# Redesigning an Antibody Fv Against Carboxymuconolactone Decarboxylase

The target is carboxymuconolactone decarboxylase from Streptomyces.

Target sequence: MDDNDWQRAARAVRAEVIGDDGGRTAPPGDPVPREYQDYLTAMAWGVWARGGPLSNRDRSLLVLAMTAANGRMDEFRIHLRASVNAGVTDDEVNELLYQITAYCGAPAGTAARSAIREVRAAREGA

Starting antibody Fv, heavy chain (HC) then light chain (LC): VH: QVQLQQSGPGLVKPSGTLSLTCAVSGASITDIVRWSWVRQSPGRGLEWIGGINHFLNTNYSPSLKSRVTMSVDQPKNQFSLHLTSVTAADTAVYYCARELGGLLYWGQGTLVTVSS VL: DIQLTQSPSSLSVSVGDRVTITCRASQAITNGLAWYQQKPGKAPKLLLYAASYLESGVPSRFSGSGSGTDFTLTISSLQPEDFATYYCQHGLERLFFGGGTKVEIK

Co-folded model of the target and the binder:
């Protein structure tokens, strides 16, 4: 499938921020067409490539807040690992934990704190 | 197909201002991209100078930031580079580029010589 | 700042040879790495991005791999038109380039 400008920019930003193979390697026997993964990458990462007044740091913090608010903790952990590549500091993540707790409640704050603990422990043991 | 055509003087006196323009055809300057400048010299290799989008958000290389200005001329579908207080160290081939997610699509290049 | 160190700085090879060029980052980065080909007197041309994705129109003899600190561009069977200098690049807000690898035909 030929890439277009939108798809290339999204894939390039995903590689720079997430740093995984970006769904390039589909699970064996995946029934979902490869085109869906390309669409998902374009939708999720194309918005980062737009530019405008939000920095990549701002976008990373927003994704962390939204995933924590919705209880999407697998995605929270992925973006927490990636946040350093977007320019987010550990101190900023610590402050975000307070924001999540205040506006989403103690259960969301506890889940975020647990994920922060896990991700930082894995980084130290690596 | 997108084409980038550079123009501007190839010779600049020391302490003067280097000014280059890049005309865009086959795409709009208002496209969701960054419009970038990169230079190349034997001593420095490829060096990113900076970029600007049509919202006028700029990023400049920290080492050049104090001397660099970029602008967009939307009616002319062009973007421009100005580098002030030039020295012989600024002699290089200057490229404009259309930048998508950090990927560069380059113009033809313009050799600018700063004669000492 | 990230520094990208390419090796070798130049190499002499024959048509048909397998060519391997490396790019090393001064600290661990993602697989957000691009490769450019530049022929004398011409602007660089994008070959690969995201370490391993080929740009449209790039021959399949070009491939890339790597993550973290070590990245590789491979030409499986060198052709006469592949005689050029190759550069790696990383970054989004700020862009960083390698020093280049000149591929010369022996």

Every structure and every statement about binding below comes from computational prediction, not from measurement.

## 1. HC R98H / LC Y53I / LC G91D

It was the HC R98H / LC Y53I / LC G91D variant whose binding to the target was assessed in this step, and that binding was predicted to be far weaker than that of the baseline, meaning the best design so far (here, the starting one). Residues are numbered sequentially along each chain. In the baseline, HC Arg98 in CDR-H3 formed a salt bridge with target Asp5, LC Tyr53 in CDR-L2 packed against target Arg11 and Arg24, and the backbone of LC Gly91 in CDR-L3 hydrogen-bonded to target Glu16. With all three substitutions, the model could not place the complex with confidence, so no new contacts can be read. One plausible factor is that LC Asp91 put a negative charge beside Glu16, but the three changes cannot be separated. The starting design remained the baseline.

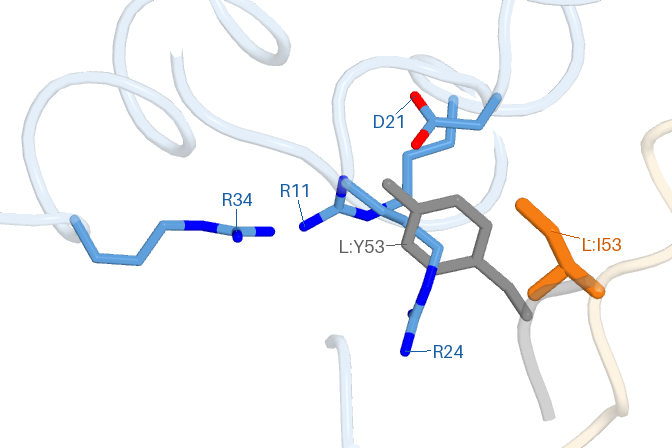
Close-up of LC Y53I, with the old side chain in gray, the new one in orange and target residues Arg11, Asp21, Arg24 and Arg34 in blue. In every panel, a dashed line is a polar contact in that particular model; the description keeps to bonds found in a majority of the models.

## 2. HC L100F / LC E55Y

Note: HC L100F / LC E55Y was expected to strengthen the complex with the target. HC Leu100, in CDR-H3, had packed on target Asp5 alone; Phe100 packed on Asp5, Trp6, Ala9 and Ala49. LC Glu55, in CDR-L2, had formed a salt bridge with target Arg8, which Tyr55 replaced with packing on the same arginine. Nearby, LC Asn31 gained a backbone-to-backbone hydrogen bond with target Ala15. The larger aromatic ring at HC 100 probably suited this partly hydrophobic patch, though the step does not show how much each substitution contributed. Both were carried forward into a new baseline.

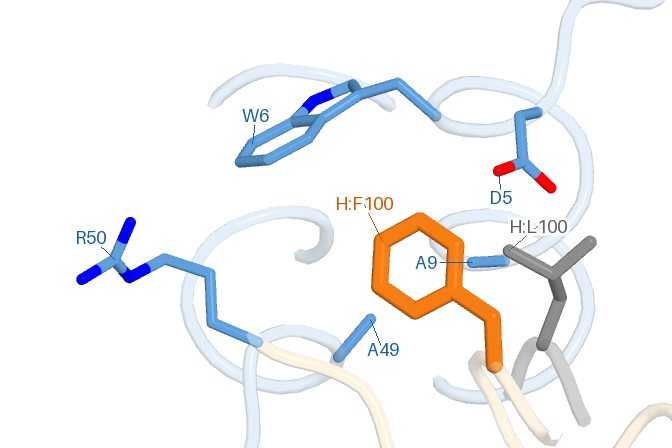
Close-up of HC L100F with target residues Asp5, Trp6, Ala9, Ala49 and Arg50.

## 3. LC G91E

Predicted affinity for the target after LC G91E: greatly reduced. In the baseline, LC Gly91 in CDR-L3 offered its backbone to target Glu16 as a hydrogen-bonding partner. With Glu91 in its place, the complex had no reliable predicted arrangement. Glycine has no side chain, so the substitution added both bulk and a negative charge next to an acidic target residue; either could have been unfavorable. The baseline was kept.

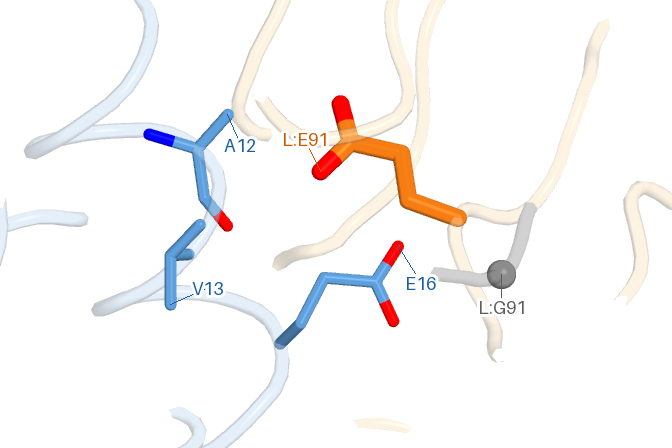
Close-up of LC G91E, laid onto the earlier design's pose, with target residues Ala12, Val13 and Glu16.

## 4. HC F100L / LC Y49W / LC E93K

It was the HC F100L / LC Y49W / LC E93K variant whose binding was assessed next, and that binding was predicted to be far weaker than the baseline's. HC Phe100 had packed on target Asp5, Trp6, Ala9 and Ala49, and this step returned it to leucine. LC Tyr49, a framework residue, had hydrogen-bonded to target Asp3 and Arg11 while packing on Arg8 and Arg11. LC Glu93, in CDR-L3, had made only slight contact with target Asn56. None of the three new residues could be placed confidently. Tryptophan lacks tyrosine's hydroxyl group, which may have cost polar contacts at LC 49, but the combined result assigns no share to any one change. The baseline did not change.

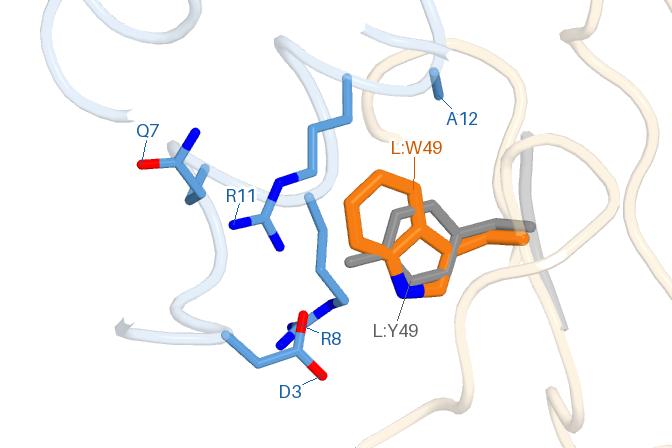
Close-up of LC Y49W, laid onto the earlier design's pose, with target residues Asp3, Gln7, Arg8, Arg11 and Ala12.

## 5. LC G91T

Note: LC G91T was expected to weaken the complex with the target by a wide margin. The backbone hydrogen bond from LC Gly91 to target Glu16 disappeared, and Thr91 had only marginal contact with that residue. The whole pose shifted. Other hydrogen bonds went with it: LC Thr30 to the backbone of target Ala15, LC Tyr49 to Arg11, and the backbone of LC Ser56 to Asp3. Threonine is uncharged, so charge repulsion cannot be the reason here; the simplest inference is that a side chain was poorly tolerated at this position. The baseline stayed in place.

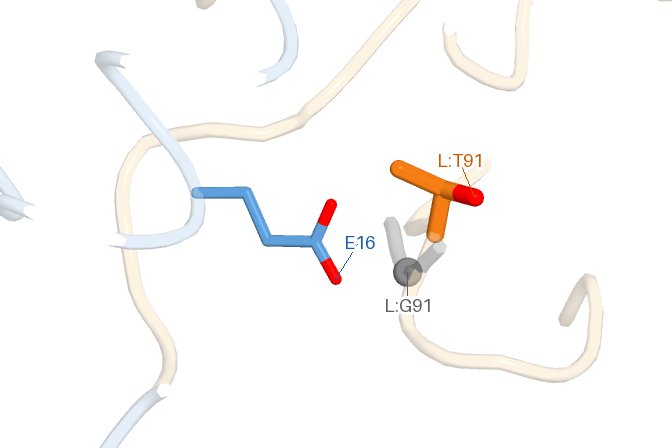
Close-up of LC G91T with target residue Glu16.

## 6. LC N31Y / LC A50W

Predicted affinity for the target after LC N31Y / LC A50W: greatly reduced. LC Asn31, in CDR-L1, had been well engaged, with a backbone-to-backbone hydrogen bond to target Ala15, side-chain hydrogen bonds to the backbone of Gly19 and Asp20, and packing on Asp20. LC Ala50, in CDR-L2, had lain lightly against target Arg11, Ala12 and Ala15. After the substitutions, neither residue had a dependable predicted position. Both new side chains are much larger than the old ones, so crowding is a reasonable inference, but the step does not show which mattered more. The baseline was retained.

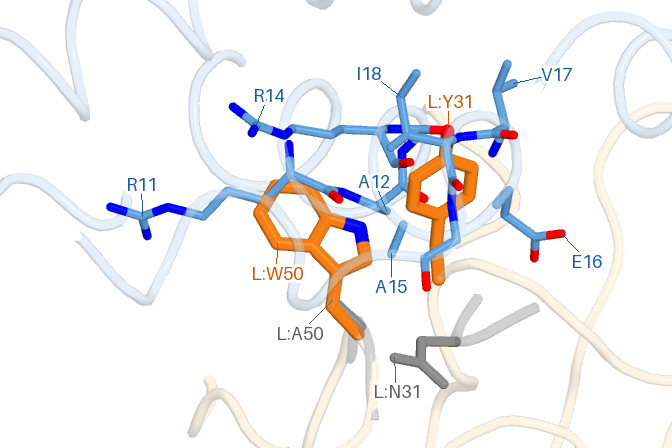
Close-up of LC N31Y and LC A50W, laid onto the earlier design's pose, with target residues from Arg11 to Gly19.

## 7. LC G32R

It was the LC G32R variant whose binding was assessed in this step, and that binding was predicted to be far weaker than the baseline's. LC Gly32, in CDR-L1, had only brushed target Ala15 and Glu16. Arg32 left the model without a confident pose. Although arginine's positive charge might seem suited to Glu16, its long side chain probably had too little room where glycine had been. The baseline carried on as before.

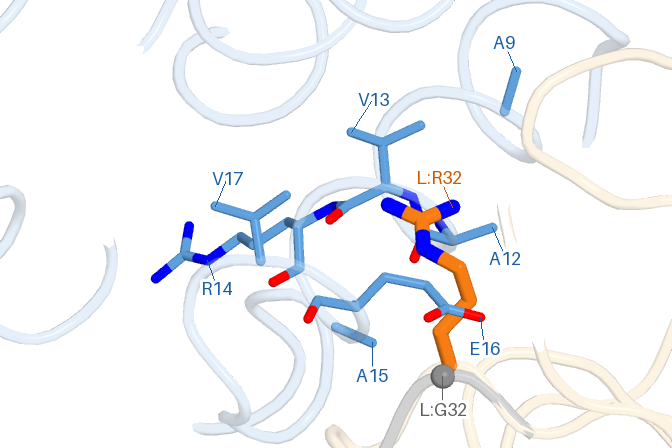
Close-up of LC G32R, laid onto the earlier design's pose, with target residues including Ala12, Val13, Ala15 and Glu16.

## 8. HC N57S / LC G91S

Note: HC N57S / LC G91S was expected to weaken the complex with the target substantially. HC Asn57, in CDR-H2, had made light contact with target Gly52 and Pro53; Ser57 made no lasting contact. At LC 91, the backbone hydrogen bond to target Glu16 was lost again, leaving Ser91 with minimal contact. The backbone hydrogen bond from LC Ser56 to target Asp3 and the packing of LC Leu92 on Val13 also disappeared. Even serine's small side chain may have been too much at LC 91, although HC N57S could have contributed. Neither substitution was adopted.

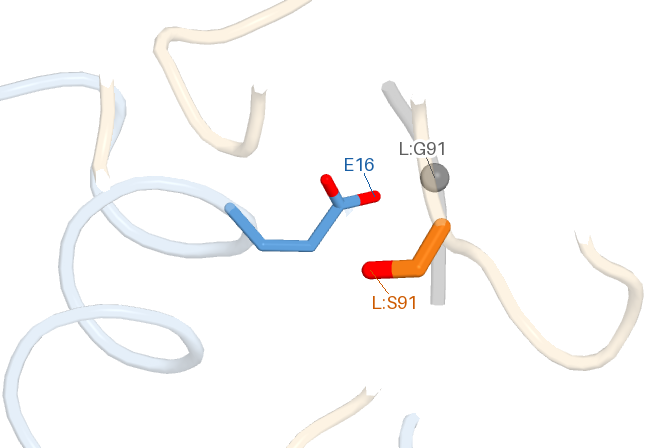
Close-up of LC G91S with target residue Glu16.

## 9. LC N31K

Predicted affinity for the target after LC N31K: about unchanged. LC Asn31 had held its hydrogen bonds to target Ala15, Gly19 and Asp20 and its packing on Asp20. Lys31 gave these up for faint contacts with Ala15, Gly19, Asp20 and Asp21. The lost contacts alone would suggest a poorer result; lysine's positive charge near two aspartates may have compensated. With no predicted gain, the baseline kept asparagine.

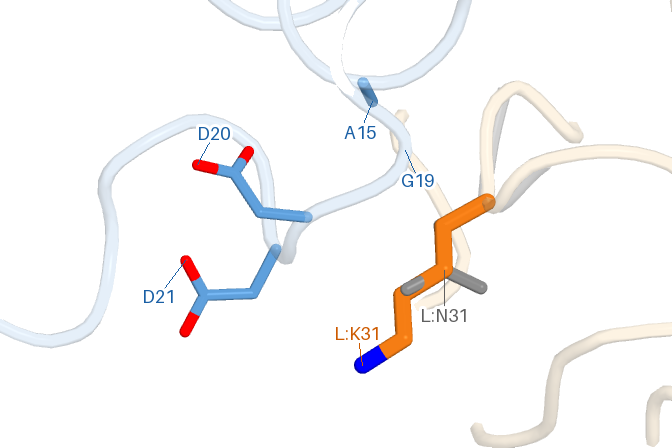
Close-up of LC N31K with target residues Ala15, Gly19, Asp20 and Asp21.

## 10. HC G101S

It was the HC G101S variant whose binding was assessed here, and that binding was predicted to be far weaker than the baseline's. HC Gly101, in CDR-H3, had sat lightly against target Ala9, Ala12, Val13 and Ala49. Ser101 could not be positioned with confidence. These neighbors are all small and nonpolar, so a likely inference is that they offered neither space nor a polar partner for the added hydroxymethyl group. Glycine stayed in the baseline.

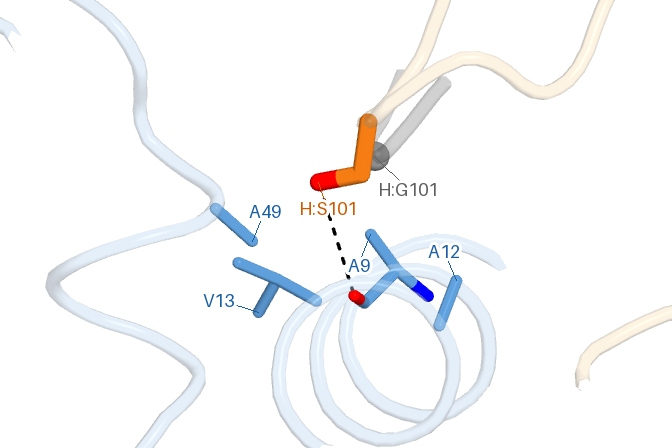
Close-up of HC G101S with target residues Ala9, Ala12, Val13 and Ala49.

## 11. LC S52H

Note: LC S52H was expected to leave the complex with the target about unchanged. LC Ser52, in CDR-L2, had hydrogen-bonded to target Arg24 through both its backbone and its side chain; His52 packed on Arg24 instead. LC Tyr53 gained a hydrogen bond to the backbone of target Gly22, while the backbone of LC Ser56 lost one to Asp3. The gains and losses seem to have roughly balanced. The baseline kept serine.

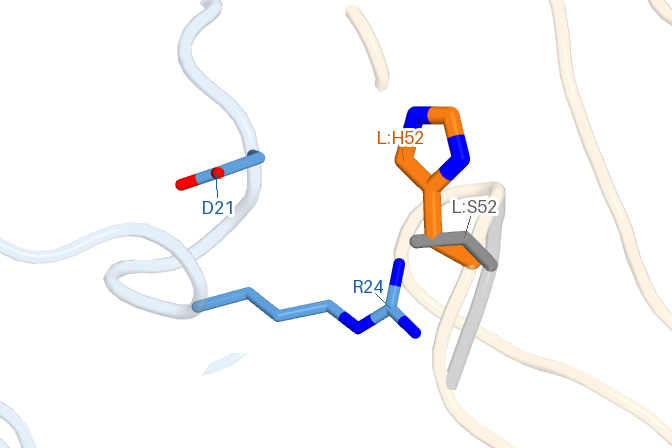
Close-up of LC S52H with target residues Asp21 and Arg24.

## 12. HC I32E / HC F55G / LC Y53W

Predicted affinity for the target after HC I32E / HC F55G / LC Y53W: improved. HC Ile32, in CDR-H1, had packed on target Arg50, and Glu32 still did. HC Phe55, in CDR-H2, had packed on target Gly52 and Pro53, whereas Gly55 made no steady contact. LC Tyr53 had packed on target Arg11, Gly22 and Arg24 and hydrogen-bonded to the backbone of Arg24; Trp53 packed on Arg11 and Arg24 and hydrogen-bonded to the backbone of Asp21. The backbone hydrogen bond from LC Ser52 to Arg24 was lost. A negative charge beside Arg50 is a plausible source of benefit, but the three effects were not separated. All three substitutions entered the new baseline.

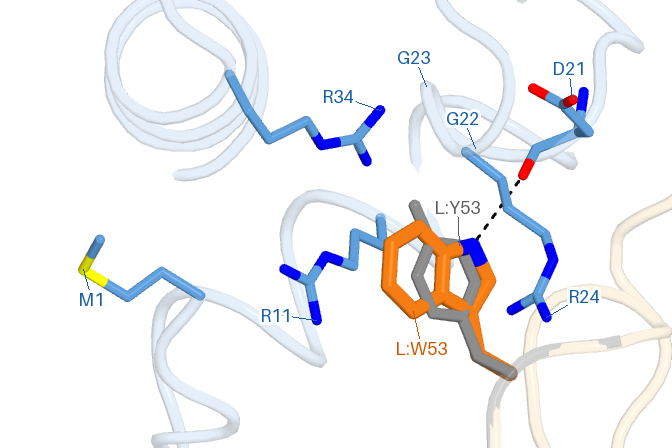
Close-up of LC Y53W with target residues including Arg11, Asp21, Gly22 and Arg24.

## 13. LC Y49H

It was the LC Y49H variant whose binding was assessed in this step, and that binding was predicted to be weaker than the baseline's. LC Tyr49 had hydrogen-bonded to target Asp3 and Arg11 and packed on Asp3, Arg8 and Arg11. His49 still packed on the two arginines but lost both hydrogen bonds and all contact with Asp3. The loss of those polar contacts probably explains the result. The baseline kept tyrosine.

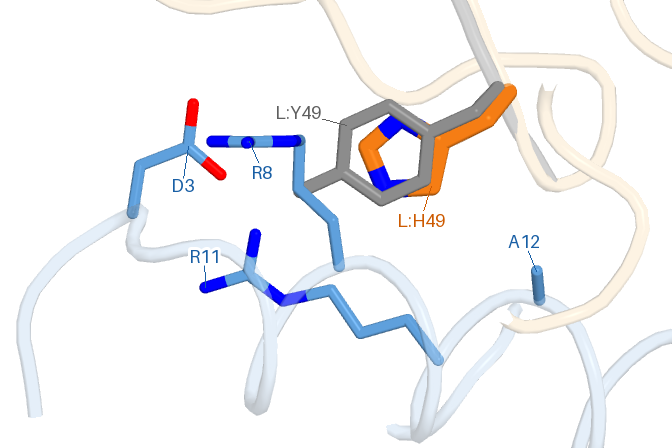
Close-up of LC Y49H with target residues Asp3, Arg8, Arg11 and Ala12.

## 14. HC I29V

Note: HC I29V was expected to leave the complex with the target about unchanged. HC Ile29, in CDR-H1, had no steady contact with the target, and neither did Val29. The two side chains are both nonpolar and similar in size, so a neutral prediction is unsurprising. The substitution was not carried forward.

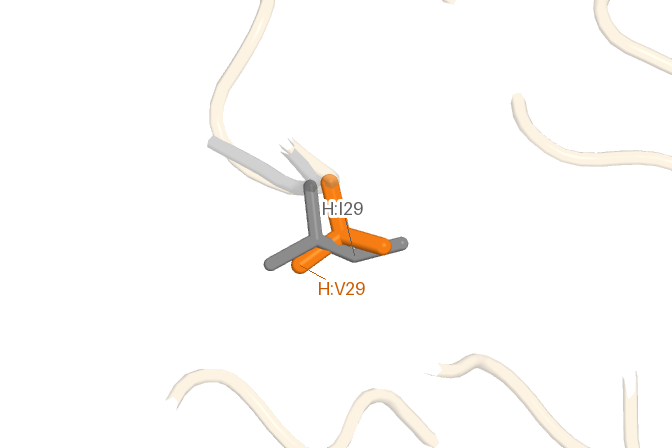
Close-up of HC I29V, with no target residue near enough to be drawn.

## 15. HC E99T

Predicted affinity for the target after HC E99T: improved. Neither HC Glu99, in CDR-H3, nor Thr99 touched the target steadily. The new contacts were elsewhere: HC Asn57 packed on target Pro53, and LC Glu93 packed on Ser55 and Asn56. Any benefit was therefore presumably indirect, and the contacts do not show how it arose. Thr99 became part of the new baseline.

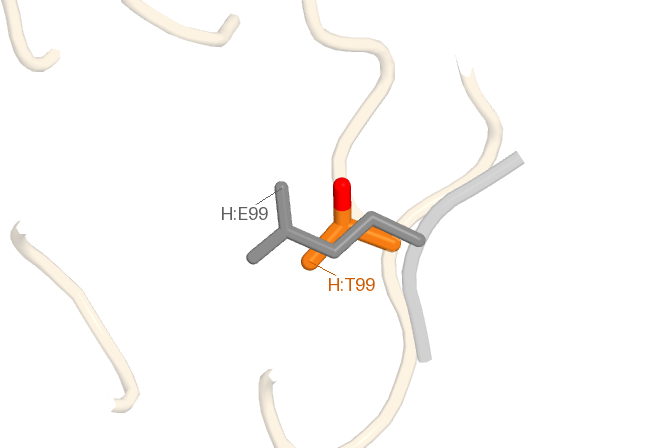
Close-up of HC E99T, with no target residue near enough to be drawn.

## 16. LC L92Y

It was the LC L92Y variant whose binding was assessed next, and that binding was predicted to be weaker than the baseline's. LC Leu92, in CDR-L3, had packed on target Val13 and Glu16. Tyr92 kept those contacts, added packing on Asn56, and hydrogen-bonded to the backbone of Trp48. LC Thr30 also gained a hydrogen bond to Glu16. In exchange, LC His90 lost its hydrogen bond to Glu16, and LC Glu93 no longer packed on Asn56. The bulkier ring may have disturbed its neighbors more than its own contacts repaid. Leucine stayed in the baseline.

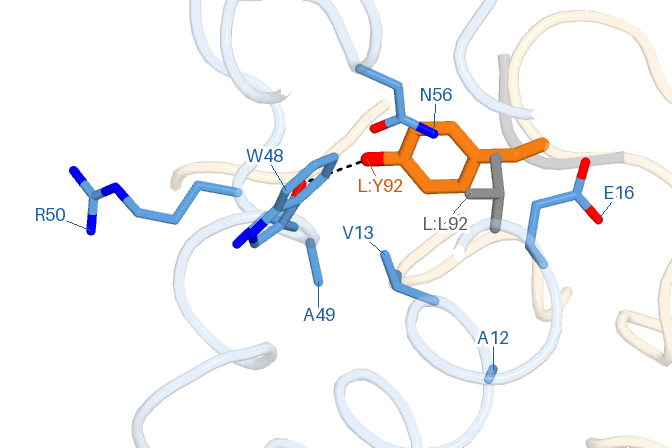
Close-up of LC L92Y with target residues including Val13, Glu16, Trp48 and Asn56.

## 17. LC L92T

Note: LC L92T was expected to strengthen the complex with the target. Thr92 kept the packing of LC Leu92 on target Val13 and Glu16 and added a hydrogen bond to Asn56. LC His90 again lost its hydrogen bond to Glu16, so that loss did not prevent a better prediction. A compact side chain with a hydroxyl group probably suited this mixed surface. The substitution was carried forward.

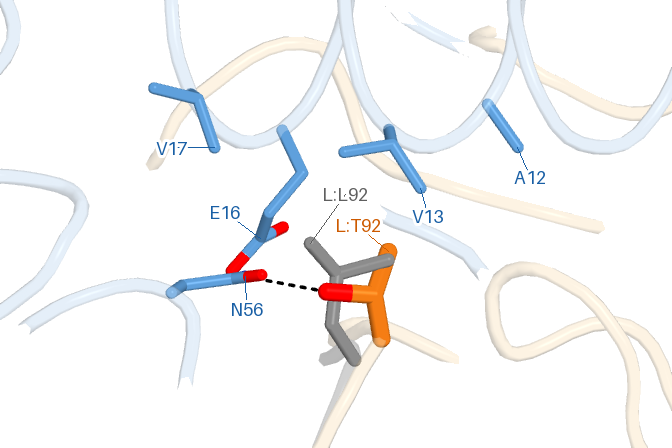
Close-up of LC L92T with target residues including Val13, Glu16 and Asn56.

## The overall best design

The design from step 17 was the overall best, with predicted binding far stronger than that of the starting Fv. It combines HC I32E, F55G, E99T and L100F with LC Y53W, E55Y and L92T.

Final antibody Fv, heavy chain then light chain: VH: QVQLQQSGPGLVKPSGTLSLTCAVSGASITDEVRWSWVRQSPGRGLEWIGGINHGLNTNYSPSLKSRVTMSVDQPKNQFSLHLTSVTAADTAVYYCARTFGGLLYWGQGTLVTVSS VL: DIQLTQSPSSLSVSVGDRVTITCRASQAITNGLAWYQQKPGKAPKLLLYAASWLYSGVPSRFSGSGSGTDFTLTISSLQPEDFATYYCQHGTERLFFGGGTKVEIK

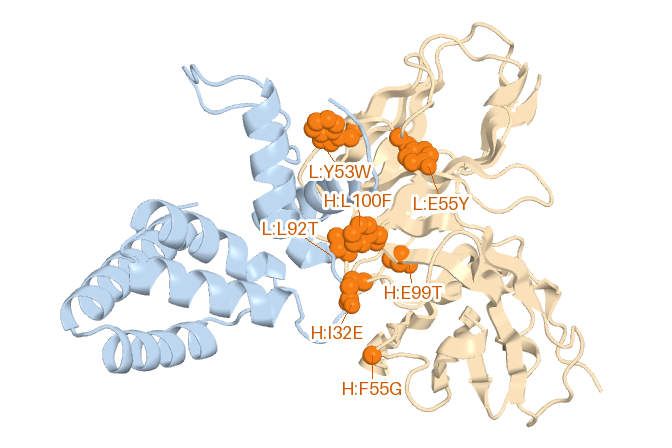
The whole final complex, with the target in pale blue, the binder in pale orange and the side chains that differ from the start as orange spheres.

## What this target wants from a binder

The predictions favor a binder that meets the target's arginines with aromatic and acidic side chains. LC Tyr49 is the best-supported example: histidine alone weakened the prediction, and tryptophan fared badly in a combination. LC Trp53 and Tyr55 pack on Arg11, Arg24 and Arg8, and HC Glu32 forms a salt bridge with Arg50 in the final model, but all three arrived in combinations, so their separate value is uncertain. HC Arg98 supplies the opposite charge for Asp5; its only replacement was also tested in a combination.

At HC 100, a large aromatic side chain appears to suit the patch formed by Asp5, Trp6, Ala9 and Ala49. Phenylalanine came in with a favorable pair and leucine returned in an unfavorable trio, which agree without proving the point. At LC 92, where single substitutions were compared, the predictions favor small, polar threonine over leucine, and leucine over bulky tyrosine.

Some positions call for restraint. LC Gly91 should stay glycine: glutamate and threonine each hurt the prediction on their own, and aspartate and serine did so in combinations. HC Gly101 and LC Gly32 also look cramped, although only serine and arginine, respectively, were tried there. LC 31 appears to accept asparagine or lysine, while tyrosine did poorly alongside a second bulky change. Finally, HC E99T is a reminder that a residue without steady target contact can still alter the prediction, for reasons the contacts may not reveal.